The target is the heme-degrading monooxygenase IsdG: MSVVKINAISVPEGAGPELEKRFAARKHAVDQEPGFEGFQLLRPTAGEDRYFVVTTWASEEDFQRWRDGRMPAAHAAEQGGRPAPVATGADLLEFEVVDLG

The starting design is a 67-residue minibinder: SLEEQARRVLIRLIFLKGVLTVEDLIKKMEKAGASKEFWKAMLEAVKKLFPKDEVEIYKEKLKKIEQ

Predicted structure:
């Protein structure tokens, strides 16, 4: 079952065009990850003022493998310590795609 | 490699945690207590993913850490 993960970004006034340019340059950055189905950047128009970075995955397991593809203690390699900073719980909006037949 | 690991971390920060500028990245890495080696390894990813003026900001931060 496909899943959708949305990172809602508060963007400083006037910074939208630069954010859009940067995401255009990065649109293929995740393409090689197993189960990745695509990415959209949503510009707010009404009812919401944040940008949404939307990623779609073939399954929750595929997303979690990418999210938790933690490098074994890369910055604390001596200790096998905590993962890179990204491994902390994300403040994401998370959805399953309902098959409406 | 540590550089590949850093690149993957940066991509996740951009897509999942709202990192917009190199200063956002710096704050996240400071909070995480990133090692000097990880700070060095991140430079190549920053060069690839951020504008030149922000790369220079990161390089200046790296110089302070290496002191």
């Amino acid at each position: 079952m496909s899943v959708v993960k949305i990172n809602a970004i508060s963007v400083p006034e006037g910074a939208g065009p630069e954010l859009e340019k940067r995401f255009a340059a990065r649109k293929h950055a995740v393409d090689q990850e197993p189960g990745f189905e695509g990415f959209q950047l949503l510009r707010p128009t009404a009812g919401e003022d944040r940008y949404f970075v939307v990623t779609t995955w073939a399954s929750e397991e595929d997303f979690q493998r990418w999210r938790d593809g933690r490098m074994p203690a890369a910055h604390a390699a001596e200790q096998g310590g905590r993962p890179a900073p990204v491994a902390t719980g994300a403040d994401l909006l998370e959805f399953e795609v309902v098959d409406l037949g | 490699s540590l550089e590949e690991q850093a690149r993957r971390v940066l991509i996740r920060l951009i897509f999942l945690k709202g990192v917009l500028t190199v200063e956002d990245l710096i704050k996240k890495m400071e909070k995480a207590g990133a090692s000097k080696e990880f700070w060095k390894a991140m430079l190549e990813a920053v060069k690839k993913l951020f504008p030149k003026d922000e790369v220079e900001i990161y390089k200046e931060k790296l110089k302070k850490i290496e002191q």

All structures here are modelled, and each binding outcome is a prediction drawn from them, not a measurement.

## Design 1

With R12W, I14L, G18N and F50W, interaction with the target is predicted to be disfavoured, so the starting design remains the reference. The binder's Arg12 normally hydrogen-bonds to the backbone of target Trp66 and Gly69, which a rigid indole probably cannot reproduce. The variant has no reliable pose, so the cause is uncertain.

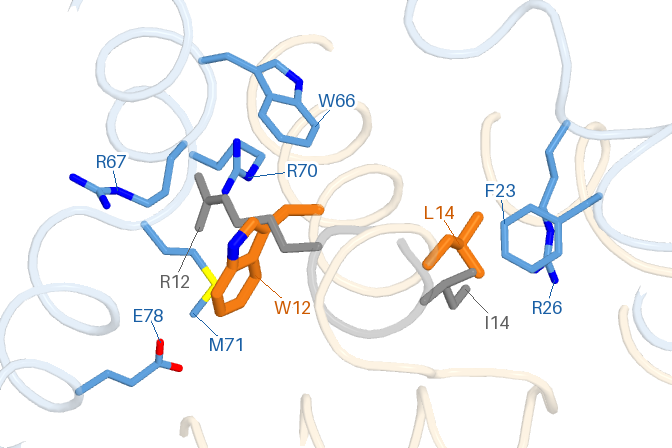
R12W and I14L near target Phe23, Arg26 and Trp66, with old side chains gray, new ones orange and target residues blue. Here and below, any dashes link polar atoms that lie close in one sampled model; a bond that most other predictions lack is treated as absent in the text.

## Design 2

R12W with G33Y presumably makes the binder far inferior to the reference. Arg12's hydrogen bonds are again at stake, and a bulky ring replaces a binder loop glycine that grazes target Arg82. Without a dependable pose, neither mutation can be singled out.

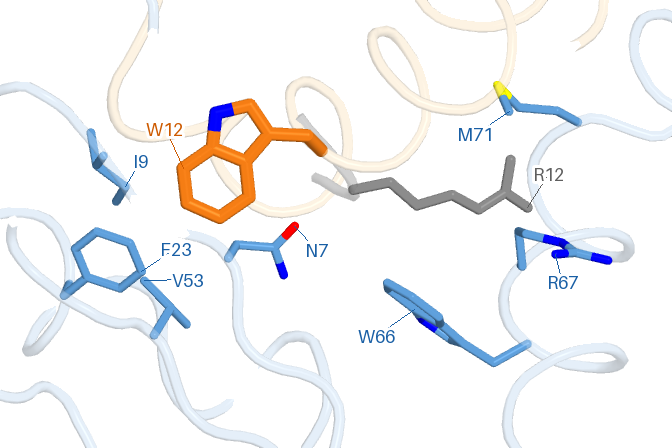
R12W among target Phe23, Trp66, Arg67 and Met71.

## Design 3

If R8Y, R12V, I14D and S35N are introduced, binding is expected to weaken sharply. Tyrosine cannot keep binder Arg8's salt bridge to target Glu33, and aspartate puts a charge where Ile14 lies against target Phe23 and Arg26. Both look costly, though the new arrangement is unresolved.

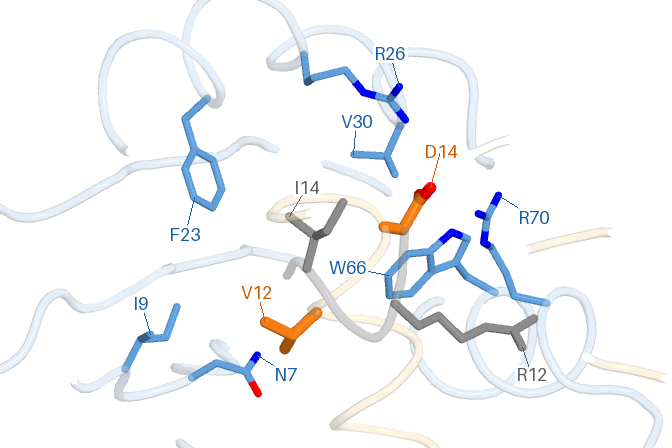
R12V and I14D with target Phe23, Arg26 and Trp66.

## Design 4

With Q5N and S35T installed, predicted binding is about equivalent, and the reference stays. The binder shifts, and its positions 5 and 35 let go of target Met71 and His75, respectively. Those contacts seem to contribute little.

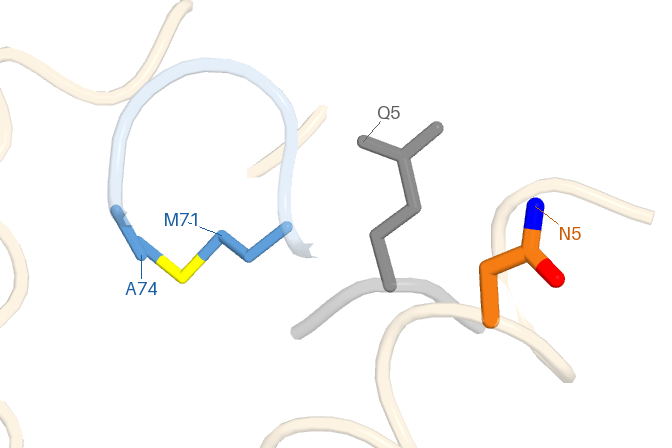
Q5N beside target Met71 and Ala74.

## Design 5

Here's what V9M, R12Y, K17H and L20I do: they lower predicted affinity. Binder Arg12 and Lys17 both hydrogen-bond to target backbone, Lys17 at Gly89, while Val9 and Leu20 make nonpolar contacts. Rings may not match the reach of those flexible donors, but no trustworthy pose confirms it.

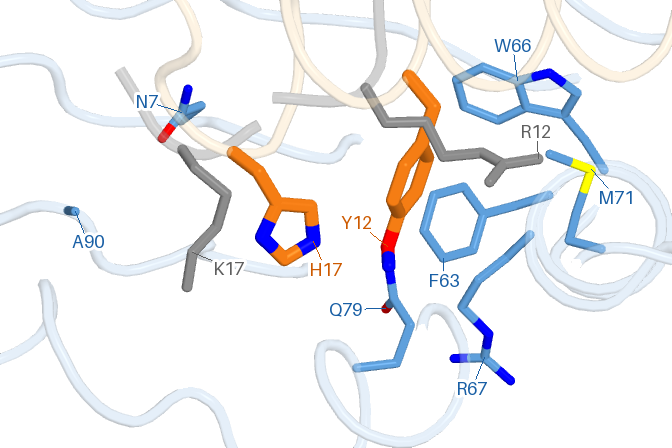
R12Y and K17H near target Asn7, Trp66 and Ala90.

## Design 6

In this binder, L13R with F50K greatly reduces modelled binding. Leu13 rests on target Val86, and Phe50 brushes target Arg22 and Arg26. The variant cannot be placed reliably, but positive charge plausibly suits neither a nonpolar contact nor a spot beside arginines.

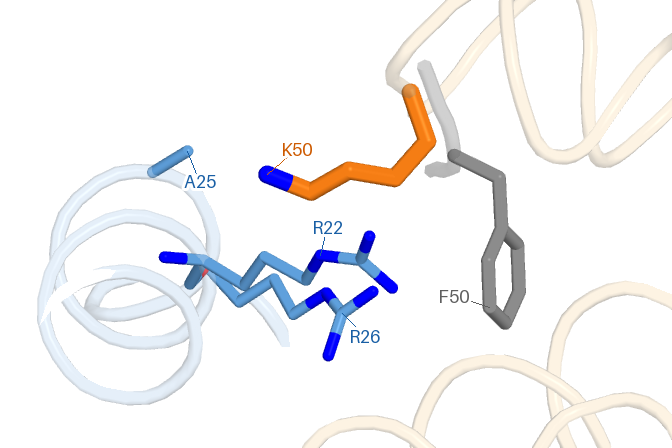
F50K overlaid on the earlier pose, by target Arg22, Ala25 and Arg26.

## Design 7

Under A34S, S35Q, F50Q and E54D, the interaction is computed to be less favourable. Binder Glu54, in helix 4, forms a salt bridge with target Arg22. Aspartate keeps the charge but may fall short, although an uncertain pose leaves the other mutations equally suspect.

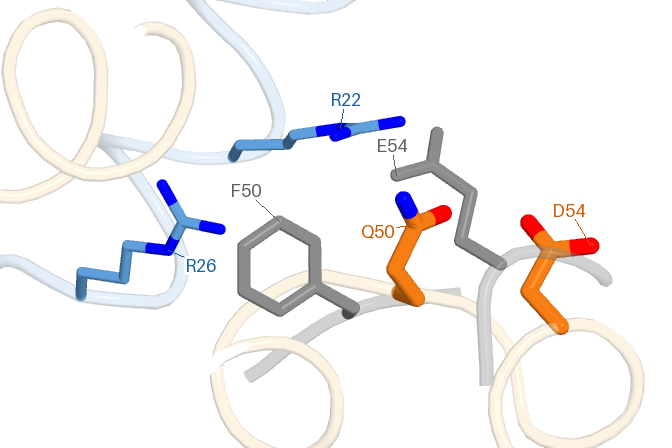
F50Q and E54D overlaid on the earlier pose, by target Arg22 and Arg26.

## Design 8

L2F, R8K, L49K and F50M are predicted to leave the binder far below the reference. Binder Leu49 hydrogen-bonds to target Arg26 through its backbone, so lysine there could bring like charges together. Lys8 might also bridge to target Glu33 less well than arginine. No firm pose tests either idea.

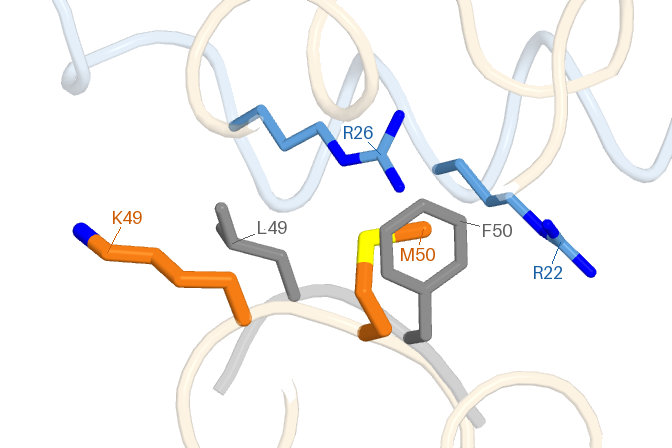
L49K and F50M overlaid on the earlier pose, by target Arg22 and Arg26.

## Design 9

If Q5M and K28E are introduced, binding is expected to improve, and this becomes the reference. Binder Glu28, in helix 2, settles against target Pro85, which lysine only grazed. Binder Leu13 and Met29 also gain contact with that proline, and Leu16 with target Ala87.

Meanwhile, position 5 releases target Met71, and Arg12 stops leaning on target Gly69. A closer fit to the Pro85 loop may outweigh these losses, though neither mutation is tested alone.

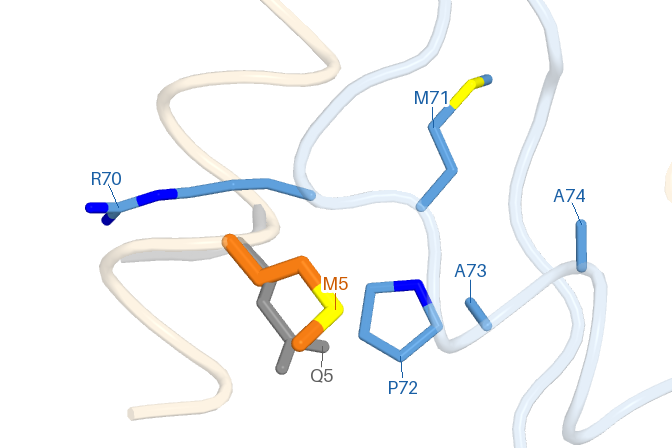
Q5M near target Arg70, Met71 and Pro72.

## Design 10

With R8V, I11V, R12F and I14V installed, the model predicts a much poorer binder. Helix 1 gives up the arginines that bond to target Glu33 and the backbone of Arg67 and Gly69. The smaller valines probably also cover target Ala29 and Phe23 less fully, but the pose is unsettled.

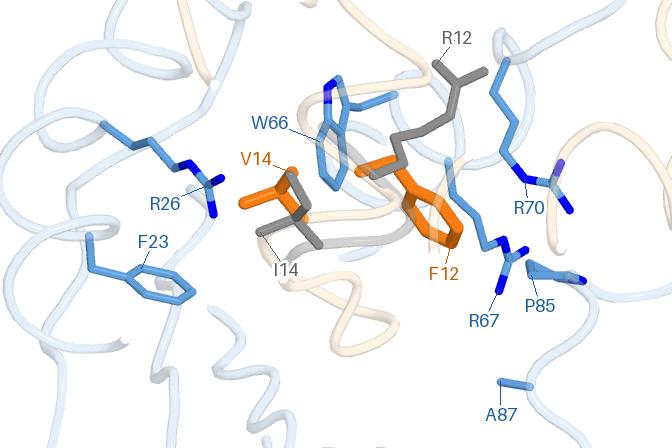
R12F and I14V with target Phe23, Arg26, Trp66 and Arg67.

## Design 11

Here's what I11A, L16N, L49V and K52E do: they cut predicted affinity steeply. Binder Leu16 nestles among target Phe63, Trp66, Arg67, Ala87 and Leu92, a largely hydrophobic pocket likely to disfavour asparagine. Ala11 also offers target Ala29 less surface. Both readings are inferences, since no convincing pose emerges.

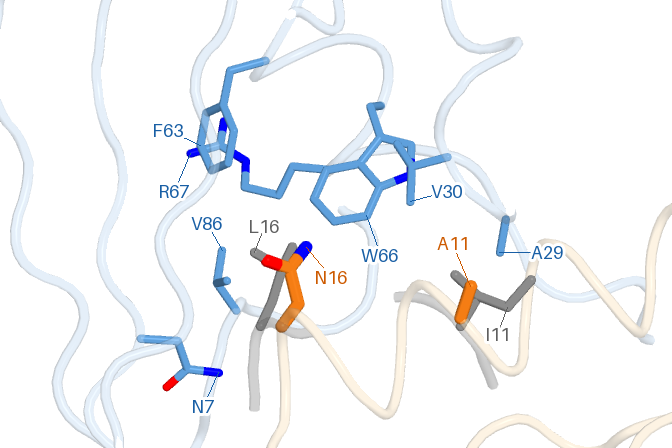
L16N and I11A with target Ala29, Phe63 and Trp66.

## Design 12

In this binder, L13M, K17S, L20Q and M29L boost predicted binding, and all carry forward into the new reference. The pose shifts, and in the loop after helix 1, Ser17 makes a backbone hydrogen bond to target Asn7, which Lys17 only skimmed. Gln20 keeps leucine's contact with target Leu19 and backbone bond to Arg22, and adds target Phe23.

Binder positions 13 and 29 leave target Pro85, and Leu16 leaves target Leu92. Better seating of the binder's loop may more than compensate.

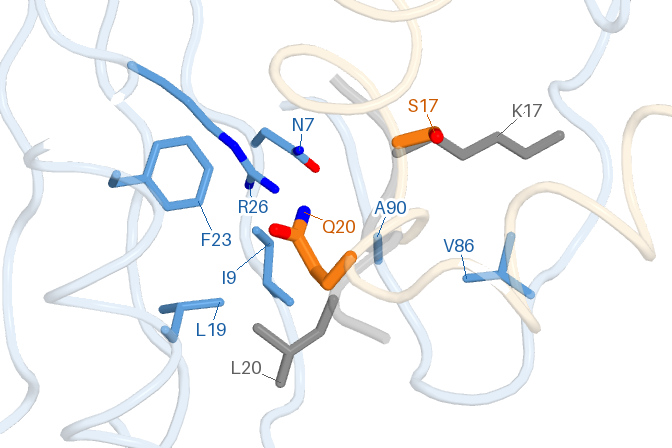
L20Q and K17S with target Asn7, Leu19 and Phe23.

## Design 13

Under M5D, I11L, R12T and S35E, the interaction is predicted to be favoured, making this the reference. Binder Met5 had come to lie on target Met71 and Pro72, whereas Asp5 forms a salt bridge with target Arg70. Thr12 still touches target Trp66 without arginine's hydrogen bonds, Leu11 stays on target Ala29, and Glu35 has no lasting partner.

As the binder shifts, its Arg7 bonds to the backbone of target Ala29, and Arg8 trades target Glu33 for Trp66. Arg12 is therefore replaceable here, perhaps because these new contacts cover its loss.

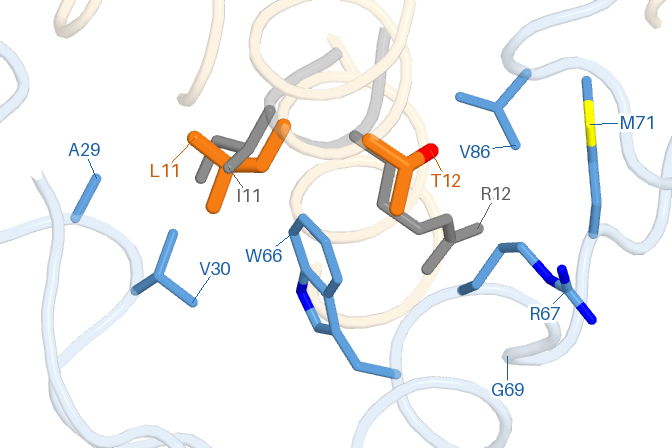
R12T and I11L with target Ala29, Trp66 and Arg67.

## Design 14

L16D with Q20L presumably makes the binder much weaker than the reference. Asp16 hydrogen-bonds to target Trp66 but loses leucine's packing against target Phe63, Trp66, Arg67 and Val86. Leu20 moves from target Leu19 to Ile9. Burying a carboxylate is the likelier problem, and regaining the bridge from binder Arg8 to target Glu33 does not rescue the design.

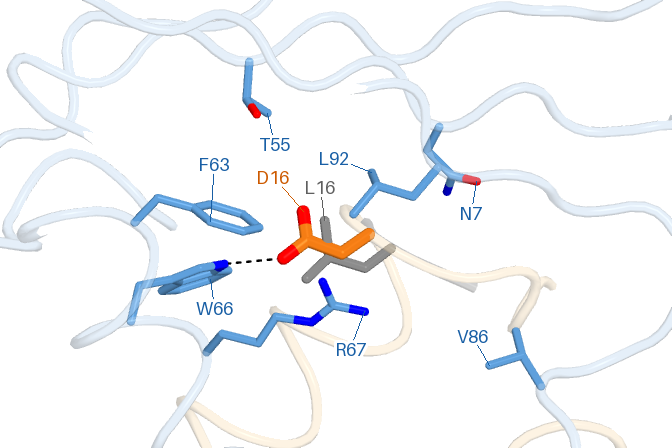
L16D among target Phe63, Trp66, Arg67 and Val86.

## Design 15

If D5N, T12I, S17K and E35T go in, predicted binding drops a long way. Asn5 replaces the salt bridge to target Arg70 with a bond to its backbone, and Lys17 abandons target Asn7 for Val86 and Ala87. Ile12 spreads onto those same loop residues, and Thr35 meets target Pro72. The extra packing apparently cannot replace the lost polar interactions.

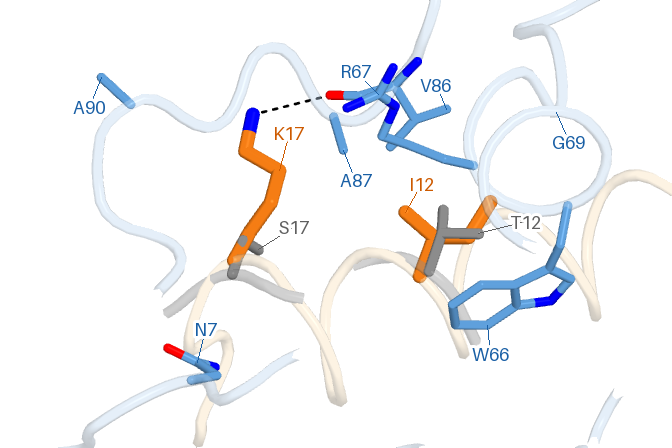
T12I and S17K with target Asn7, Trp66, Val86 and Ala87.

## Design 16

With L2V, L11M, A34I and F50E installed, the binder is expected to prove far inferior. Of the original residues, only Leu11 has a firm contact, with target Ala29, and the variant lacks a credible pose, so contacts explain little. Phe50 might instead support the binder's own fold.

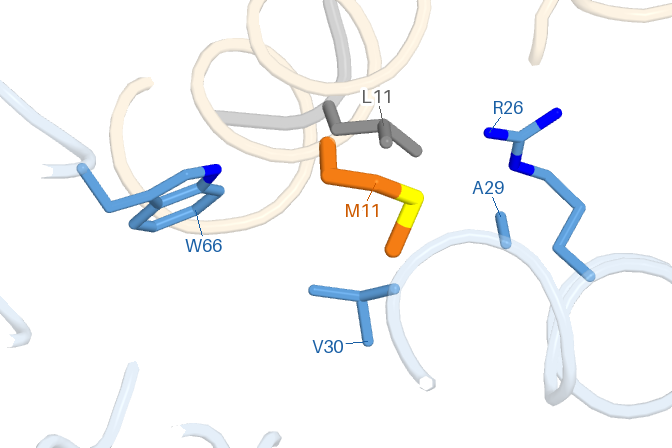
L11M near target Arg26, Ala29 and Val30.

## Design 17

Here's what S17E and Q20L do: they lower computed affinity. Glu17 loses the backbone bond to target Asn7 and makes only glancing contacts, while Leu20 again swaps target Leu19 for Ile9. The pose shifts and binder Glu28 reaches target Val86, but that seems a poor exchange for an anchored loop.

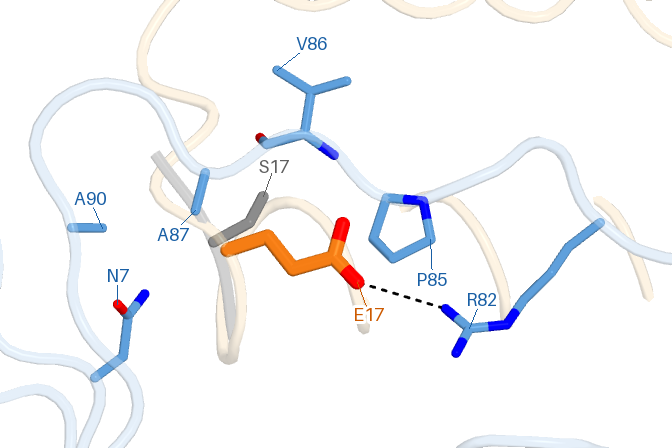
S17E with target Asn7, Arg82, Val86 and Ala90.

## Design 18

In this binder, D5Y, R7K, A32S and L49V reduce predicted binding. In a shifted pose, Tyr5 lies across target Gly69, Arg70, Met71 and Arg82 but cannot form the salt bridge. Lys7 loses the bond to target Ala29, Val49 touches target Arg26 without the backbone bond, and Ser32 meets target Pro83. Again, added packing seems not to repay lost polar bonds.

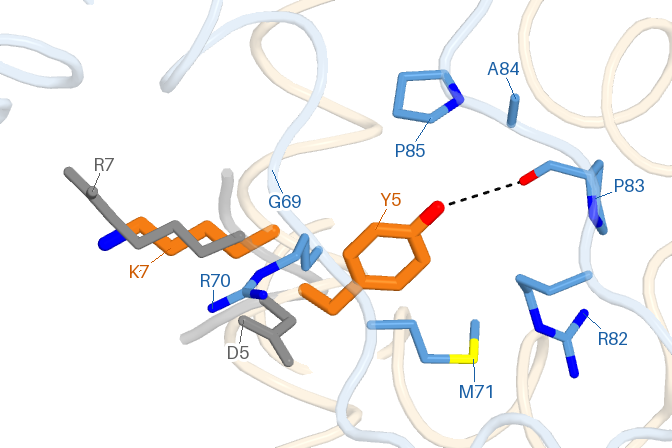
D5Y and R7K with target Gly69, Arg70, Met71 and Arg82.

## What the predictions favour

Design 13 is the best overall, predicted to bind far better than the start. It carries Q5D, I11L, R12T, L13M, K17S, L20Q, K28E, M29L and S35E.

Its sequence is: SLEEDARRVLLTMIFLSGVQTVEDLIKELEKAGAEKEFWKAMLEAVKKLFPKDEVEIYKEKLKKIEQ

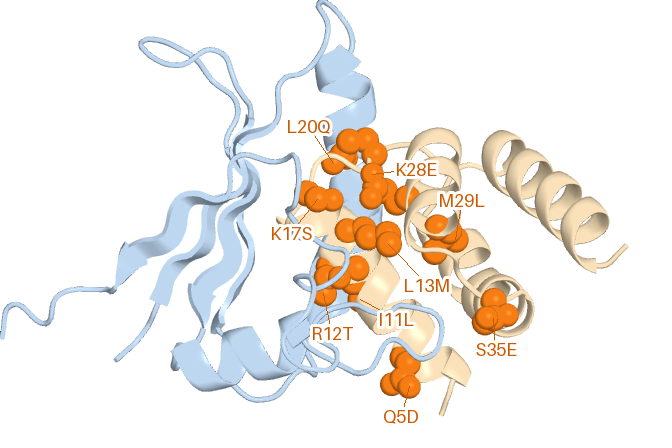
The final complex, with the target pale blue, the binder pale orange and side chains that differ from the start as orange spheres.

The predictions favour a hydrophobic face on binder helix 1: Leu11 against target Ala29, Ile14 against target Phe23 and Arg26, and Leu16 beside target Phe63 and Trp66. Binder Phe15, never mutated, sits among target Phe23, Val30, Phe39 and Val53.

Around that core, they favour specific polar partners. Acidic binder residues at 5 and 54 pair with target Arg70 and Arg22, and binder Arg7 reaches the backbone of target Ala29. The backbones of binder Ser17, Gln20 and Leu49 bond to target Asn7, Arg22 and Arg26, respectively. A small threonine is accepted at binder position 12.

They disfavour designs with polar residues at binder positions 14 or 16, aromatics at 12, replacements for Phe50, or extra packing bought at the cost of polar anchors. Because the mutations always come in groups, each positional preference remains an inference.